The target is a cell wall hydrolase from Bacillaceae, possibly just one domain of it.

Target sequence: MKESSSTDNRFIKEEEKKLLARLVQAEAKGEPFEGKVAVADVVLNRVEHEQFPDTVKDVIYQKNAFEPVQNGSINEQASNEAVQAVETALIDKEQNEEFLYFYNPETATSQWIFSREVVKKIGNHAFAI

Starting binder: MSEEELEALLEAVDRRMELYRRIARRLYERGNEADRDMLNFLLYQLVRLRLMRKRIRRARRRARQ

Co-folded model of the target and the binder:
């Protein structure tokens, strides 16, 4: 006979969504909502890109990928707005650009990041391929 | 698996993703608390479908070599 559905994966799903929301909070606190969505999009684009790991967790925890992992702010609770930005990114992501990087042009110091093609600017962030 | 079979799988994954987005968007816009578990399930499925699409695209690339 048919088996009942399992709910085991529901808990794991919530954890990755919460992790991404915490990253968005830490990286885009004070940014406009569209900018928060775009930060989430960077992570989701990386998950789908061949040169990056296959899961949200592994993308976020790549060595030296995101400062909040190093300084511990990734462990702070995300705002409702950051959660909403992640949900928006998951629902609407397929539409457009596949930028893989973001940086603040006024504080960044990497020559490599400056060489990337900027495809969108939102708030204080440039989003690049 | 043949390139044609991989293309058919990719199309099926894309159709499933579009269906789940449409449903998730409706639930999100309505904002009913009773729908939160279903919305979260659909959002998670969209992440898994992206991974599946990545794997199919990788296999397609190898088949084209």
């Amino acid at each position: 006979m048919k088996e009942s559905s399992s709910t085991d994966n529901r808990f794991i799903k919530e954890e990755e969504k919460k992790l991404l929301a915490r990253l968005v909070q830490a990286e885009a606190k004070g940014e406009p909502f569209e900018g928060k969505v775009a930060v989430a999009d960077v992570v989701l684009n990386r998950v789908e890109h061949e040169q990056f790991p296959d899961t949200v967790k592994d993308v976020i925890y790549q060595k030296n990928a995101f400062e909040p992992v190093q300084n511990g702010s990734i462990n702070e609770q995300a705002s409702n707005e950051a959660v909403q930005a992640v949900e928006t990114a998951l629902i609407d992501k397929e539409q457009n650009e596949e930028f893989l990087y973001f940086y603040n042009p006024e504080t960044a110091t990497s020559q490599w990041i400056f060489s990337r093609e900027v495809v969108k600017k939102i708030g204080n962030h440039a989003f690049a391929i | 698996m043949s390139e044609e079979e991989l293309e058919a799988l990719l199309e099926a994954v894309d159709r499933r993703m579009e269906l789940y987005r449409r449903i998730a968007r409706r639930l999100y816009e309505r904002g009913n608390e009773a729908d939160r578990d279903m919305l979260n399930f659909l959002l998670y499925q969209l992440v898994r479908l992206r991974l599946m699409r990545k794997r199919i695209r990788r296999a397609r690339r190898r088949a084209r070599q």

All structures and binding effects described here are computed predictions, not laboratory measurements.

## Design 1

R21Y replaces a binder arginine lying against the target's Ile91 and Glu94, while R53Q removes a salt bridge to the target's Glu48. The result is a large predicted loss. The model finds no reliable placement for the binder, possibly because two positive charges disappear beside acidic partners.

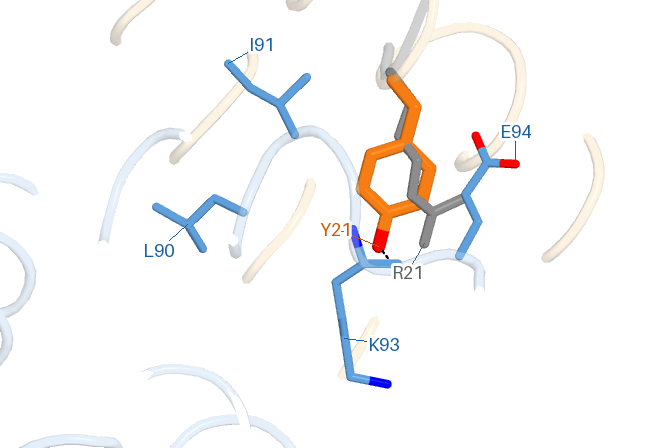
R21Y near the target's Ile91 and Glu94, with the old side chain gray, the new one orange and target residues blue. In every panel, a dashed line is a polar contact in that particular model; some don't hold up in repeat predictions, and the text doesn't count them.

## Design 2

The binder's Leu43 nestles against the target's Glu87, Leu90 and Ile91, and its Arg61 pairs with Glu50. Making L43N and R61H brings a large predicted loss and an uncertain pose. Asparagine may be too polar for this greasy patch, and histidine is a poor source of positive charge.

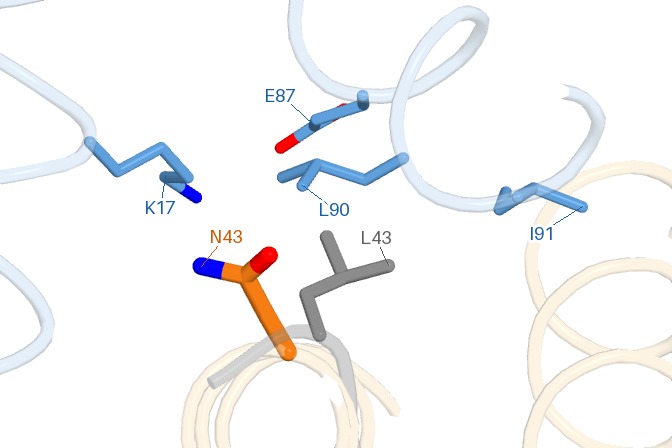
L43N, overlaid on the earlier pose, beside the target's Glu87, Leu90 and Ile91.

## Design 3

R25F alters an arginine that touches the target's Ile91 and pairs with Asp92, and L46Y enlarges a leucine that grazes Leu90. A large predicted loss follows, with no dependable pose. Lost charge or added bulk could be responsible.

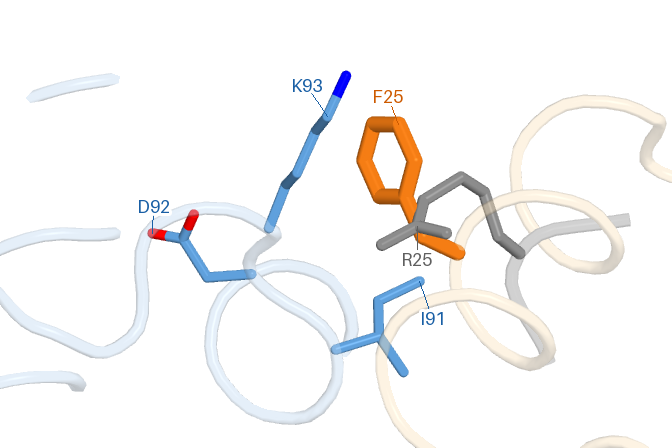
R25F near the target's Ile91 and Asp92.

## Design 4

Here A24M lengthens a residue just brushing the target's Ile91, L43I reshapes the contact with Glu87, Leu90 and Ile91, and R53Y removes the bridge to Glu48. Together they give a large predicted loss. The pose is unresolved, so crowding near Ile91 is only one possible cause.

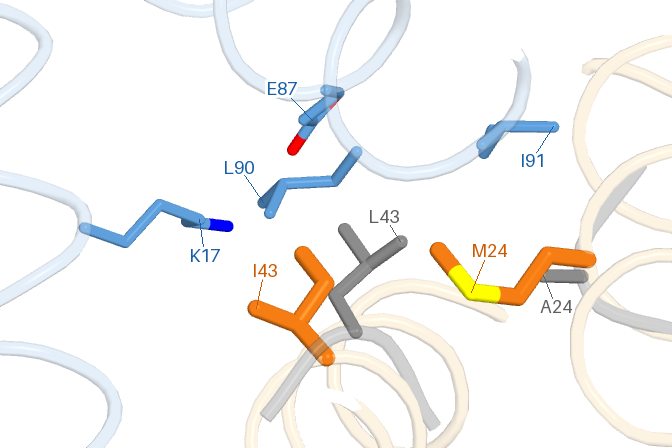
L43I and A24M, overlaid on the earlier pose, near the target's Leu90 and Ile91.

## Design 5

L43E puts an acid against the target's Glu87, Leu90 and Ile91. Y44E replaces the ring resting on Lys13, and R58V removes a salt bridge to Glu50. This is a predicted loss, again without a trustworthy pose. More negative charge plausibly suits this largely acidic site poorly.

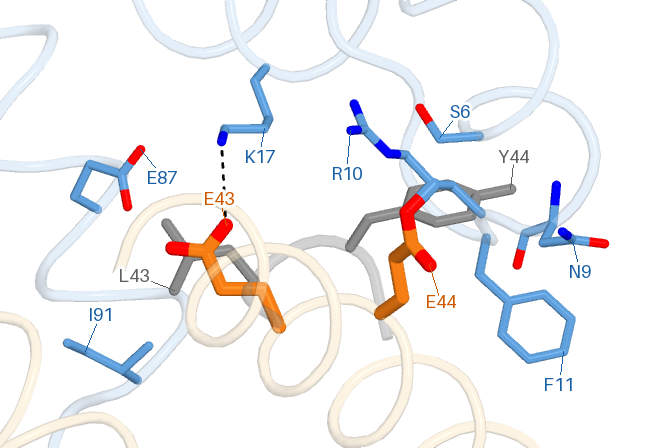
L43E and Y44E, with target residues including Arg10, Lys17, Glu87 and Ile91.

## Design 6

A24G trims the alanine near the target's Ile91, while R53Q and R61I remove salt bridges to Glu48 and Glu50. The design shows a predicted loss and cannot be placed with confidence. Giving up both neighboring charge pairs is a likely cost.

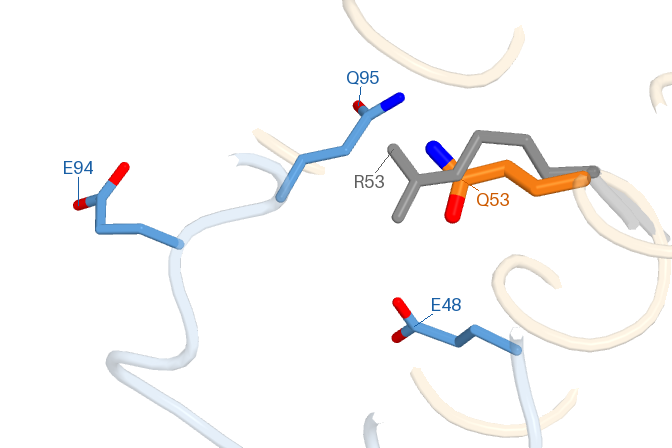
R53Q near the target's Glu48, Glu94 and Gln95.

## Design 7

R25N shortens the side chain reaching the target's Ile91 and Asp92, and L43R introduces charge against Glu87, Leu90 and Ile91. The predicted loss is large, and no clear pose emerges. Arginine might pair with Glu87, but the adjacent hydrophobic residues probably disfavor it.

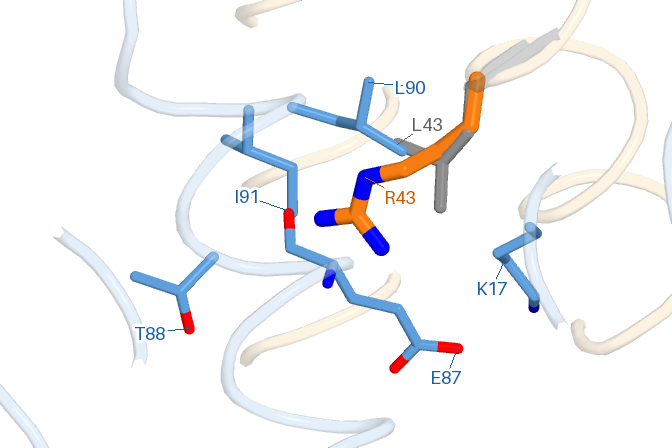
L43R, overlaid on the earlier pose, near the target's Glu87, Leu90 and Ile91.

## Design 8

L43F enlarges the residue on the target's Glu87, Leu90 and Ile91, and V47I extends a valine that scarcely reaches Leu90. The pair yields a predicted gain and becomes the current lead.

Phe43 keeps all three partners, and Ile47 now sits firmly against Leu90, suggesting fuller hydrophobic packing. Polar contacts shift too: the binder's Tyr28 gains a hydrogen bond to Glu87, while its Arg25 loses the bridge to Asp92.

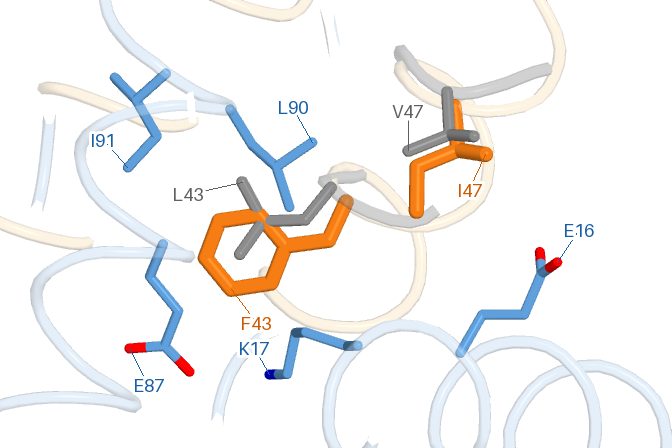
L43F and V47I beside the target's Glu87, Leu90 and Ile91.

## Design 9

L46I and I47T alter the light and firm contacts, respectively, with the target's Leu90. K54A truncates a lysine that pairs with the target's Asp54 and hydrogen-bonds to the backbone of its Val47, His49, Phe52 and Pro53. The outcome is a predicted loss.

Ile46 still grazes Leu90, Thr47 trades Leu90 for Ile12, and Ala54 touches only Glu48. Losing the lysine's network probably matters, though the reduced packing may contribute.

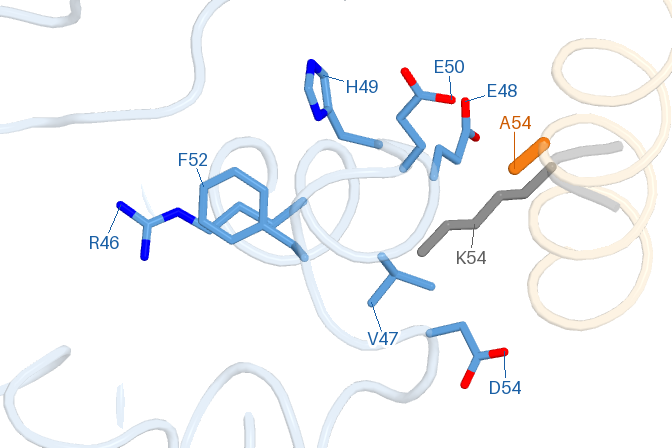
K54A beside the target's Val47, His49, Phe52 and Asp54.

## Design 10

E18R reverses a charge at the fringe of the target's Lys93, and F43W enlarges the ring on Glu87, Leu90 and Ile91. A predicted loss results. Arg18 finds no stable partner, while Trp43 keeps Leu90 but leaves Glu87 and Ile91 for Lys13, Glu16 and Lys17. Tryptophan may be too big for the original niche.

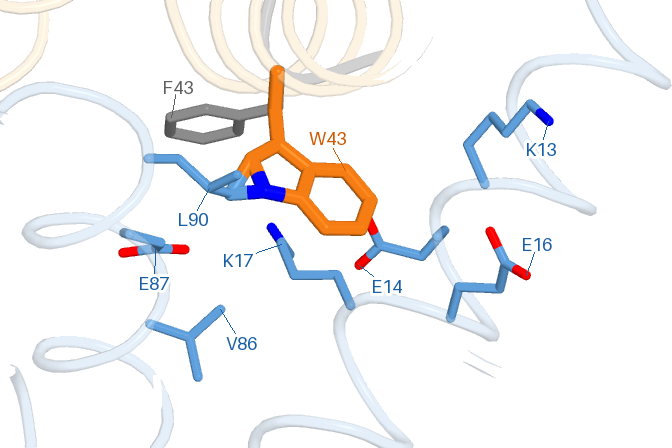
F43W among the target's Lys13, Glu16, Lys17, Glu87 and Leu90.

## Design 11

Y28F deletes the hydroxyl bonded to the target's Glu87, and F43L restores leucine against Glu87, Leu90 and Ile91. Predicted binding is essentially unchanged, so the current lead stays.

Both residues keep their packing partners. Unless the effects cancel, neither the hydroxyl nor the ring at 43 is essential, hinting that Ile47 mattered in design 8.

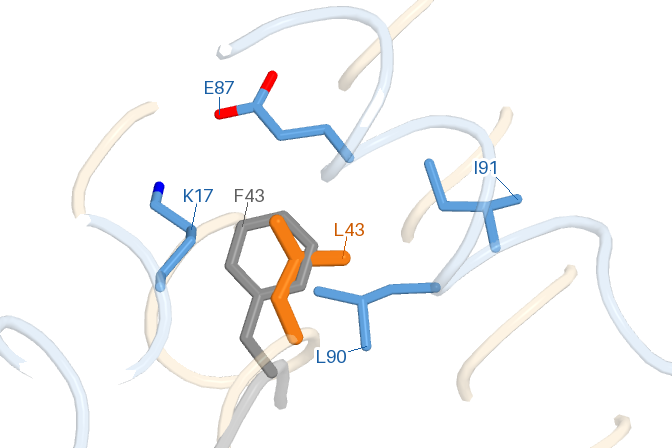
F43L beside the target's Glu87, Leu90 and Ile91.

## Design 12

A24G removes a methyl group now resting on the target's Ile91, Y28R replaces the tyrosine on Glu87 and Ile91, and L51V shortens a contact with Asp54. This combination produces a large predicted gain and takes over as the current lead.

Arg28 lies along Ile91 and forms a salt bridge with Asp92, Gly24 hardly touches Ile91, and Val51 still meets Asp54. The binder's Phe43 and Ile47 also reach Lys17. Arginine's long stem and charged tip seem well matched to adjacent hydrophobic and acidic residues, but no substitution can take sole credit.

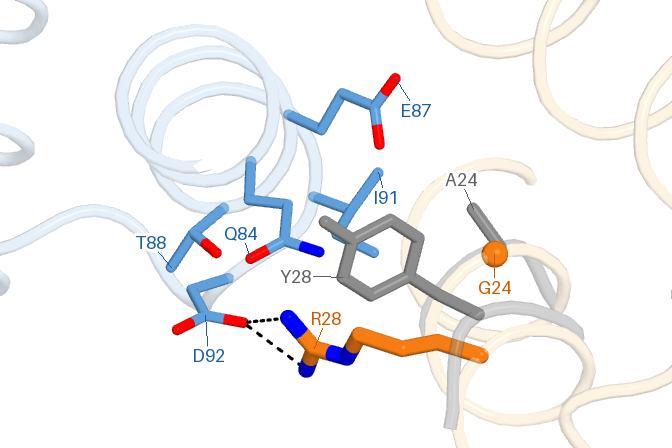
Y28R and A24G near the target's Glu87, Ile91 and Asp92.

## Design 13

The binder's Asn40 hydrogen-bonds to the target's Lys17, and its Arg58 pairs with Glu50 and Asp54. N40H with R58Y causes a large predicted loss. His40 bonds to Glu14 instead, and Tyr58 merely rests on Glu50. The binder's Arg36 also loses Glu87, so missing salt bridges are a likely explanation.

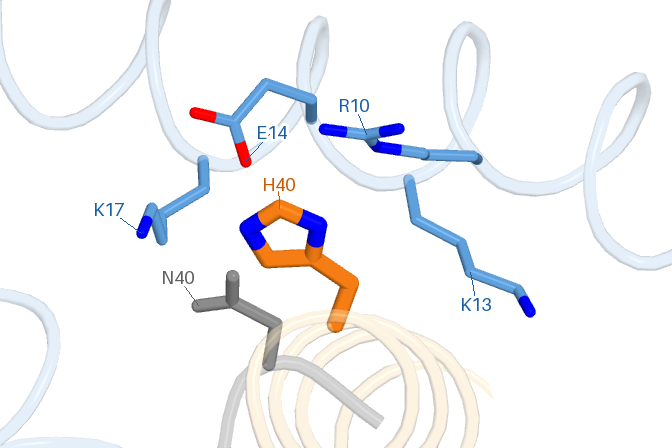
N40H near the target's Lys13, Glu14 and Lys17.

## Design 14

R21Q changes an arginine that touches the target's Ile91, bonds to the Leu90 backbone and pairs with Glu94. R28V replaces the arginine on Ile91 and Asp92. The design registers a predicted loss. Both new residues still touch Ile91, and Gln21 keeps the backbone bond, but both salt bridges vanish, and either could account for the drop.

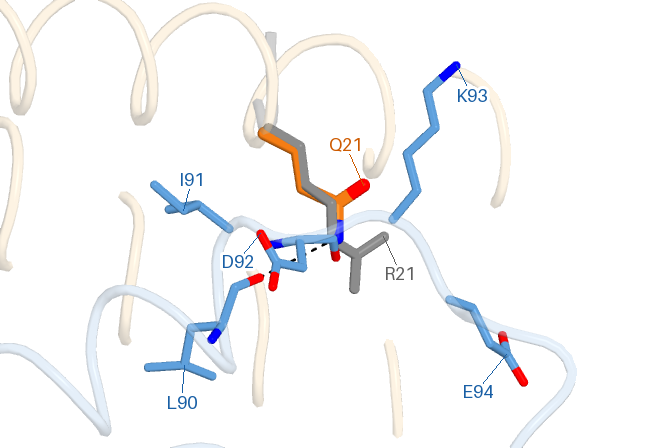
R21Q near the target's Leu90, Ile91 and Glu94.

## Design 15

R21Q again changes the contact with the target's Leu90, Ile91 and Glu94, this time alongside R55K, at an arginine paired with Asp54. The outcome is a predicted gain, making this the current lead.

Gln21 holds the Leu90 backbone and Ile91, while Lys55 has no lasting contact. Elsewhere, the binder's Leu46 settles on Leu90 and its Arg48 pairs with Glu16. The substituted residues' own contacts don't explain the gain, but it points to R28V as the likelier problem in design 14.

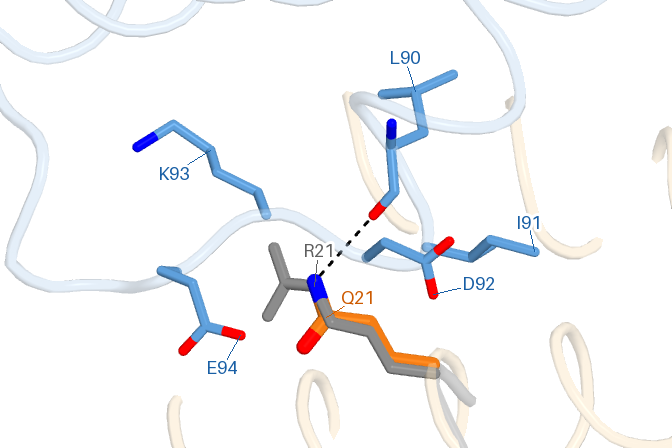
R21Q beside the target's Leu90, Ile91, Asp92 and Glu94.

## Design 16

K54F swaps out the lysine bound to the target's Asp54 and the nearby backbone, and R61G removes the arginine paired with Glu50. A large predicted loss ensues. Phe54 lies against Glu48, His49 and Glu50, and Gly61 makes no steady contact. A ring cannot donate lysine's hydrogen bonds, which probably compounds the loss of charge.

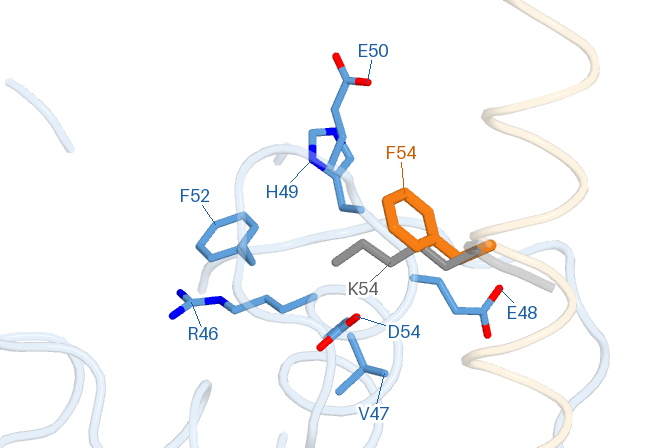
F54 replacing lysine (K54F) beside the target's Glu48, His49, Glu50 and Asp54.

## Design 17

R50F replaces an arginine lying on the target's Leu44 and Glu48, and V51A trims a valine skimming Val47 and Asp54. The model returns a large predicted loss.

Phe50 actually adds Leu90 and Lys93 as partners, and Ala51 keeps its faint contacts. However, the binder's Asn40 loses Glu14 and its Arg48 loses Glu16, so the ring may shift the helix unfavorably.

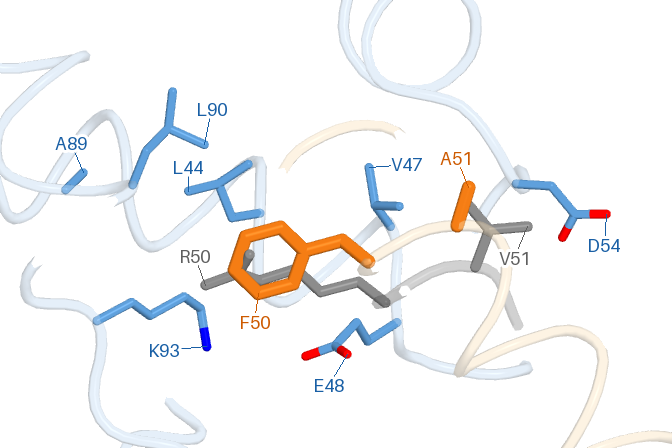
R50F and V51A near the target's Leu44, Glu48, Asp54 and Leu90.

## Design 18

Y44Q replaces the ring on the target's Lys13, and R53K changes the residue bridging to Glu48. These give a large predicted loss. Gln44 touches Lys13 and Glu14, and Lys53 keeps the bridge, although the binder's Arg48 loses Glu16. The contacts do little to explain so big a drop.

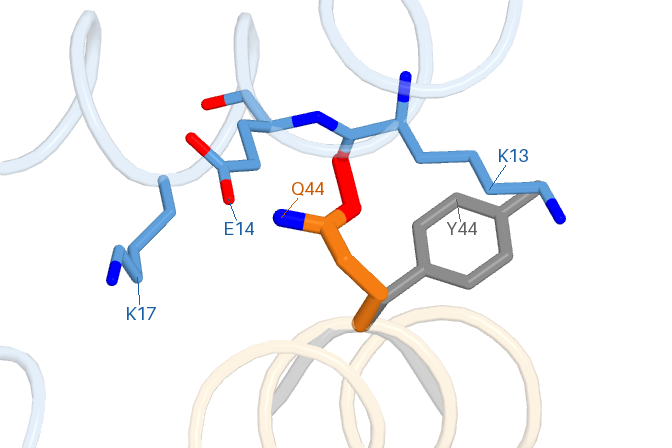
Y44Q near the target's Lys13, Glu14 and Lys17.

## Design 19

F43Y adds a hydroxyl to the ring on the target's Lys17, Glu87, Leu90 and Ile91. K54L replaces the lysine bonded to Asp54 and the loop backbone. The predicted loss is large, with no reliable pose. Like alanine and phenylalanine, leucine cannot supply those polar bonds, though the added hydroxyl may also hurt.

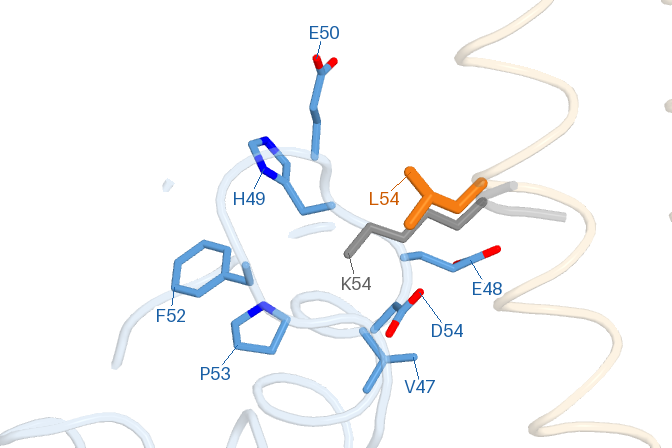
K54L beside the target's Val47, His49, Phe52 and Asp54.

## What the predictions favor

Design 15 is the best overall, with a confidently modelled interface and a large predicted gain over the start. It carries R21Q, A24G, Y28R, L43F, V47I, L51V and R55K.

Final binder: MSEEELEALLEAVDRRMELYQRIGRRLRERGNEADRDMLNFLFYQLIRLRVMRKKIRRARRRARQ

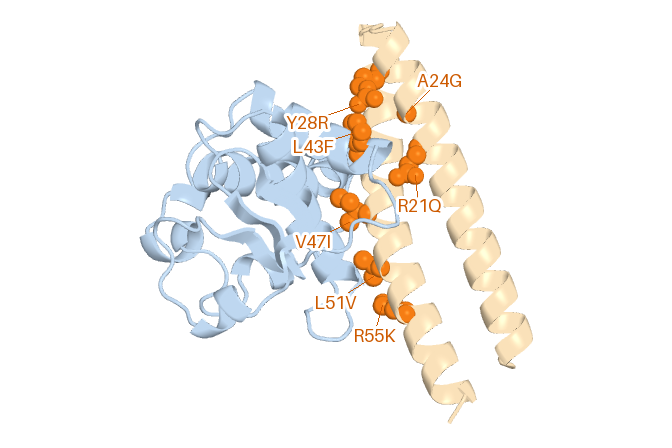
The final complex, with the target pale blue, the binder pale orange and substituted side chains as orange spheres.

Around the target's Leu90 and Ile91, the predictions favor hydrophobic packing: phenylalanine or leucine at binder position 43, isoleucine at 47 and leucine at 46. Along the edge of that patch, they favor arginines at 25 and 28, spanning Ile91 and Asp92, and accept glutamine at 21 as a backbone hydrogen-bond donor.

Around the target's Glu48, Glu50 and Asp54, they favor positive charge: binder arginines at 50, 53, 58 and 61, and especially Lys54, which also bonds to four backbone groups. The binder's Asn40 and Tyr44 are worth keeping against the target's Lys13, Glu14 and Lys17.

The changes to avoid are polar or oversized residues at 43, nonpolar ones at 54, and aromatic replacements for the interface arginines. Because every design combines substitutions, these preferences for individual positions remain inferences.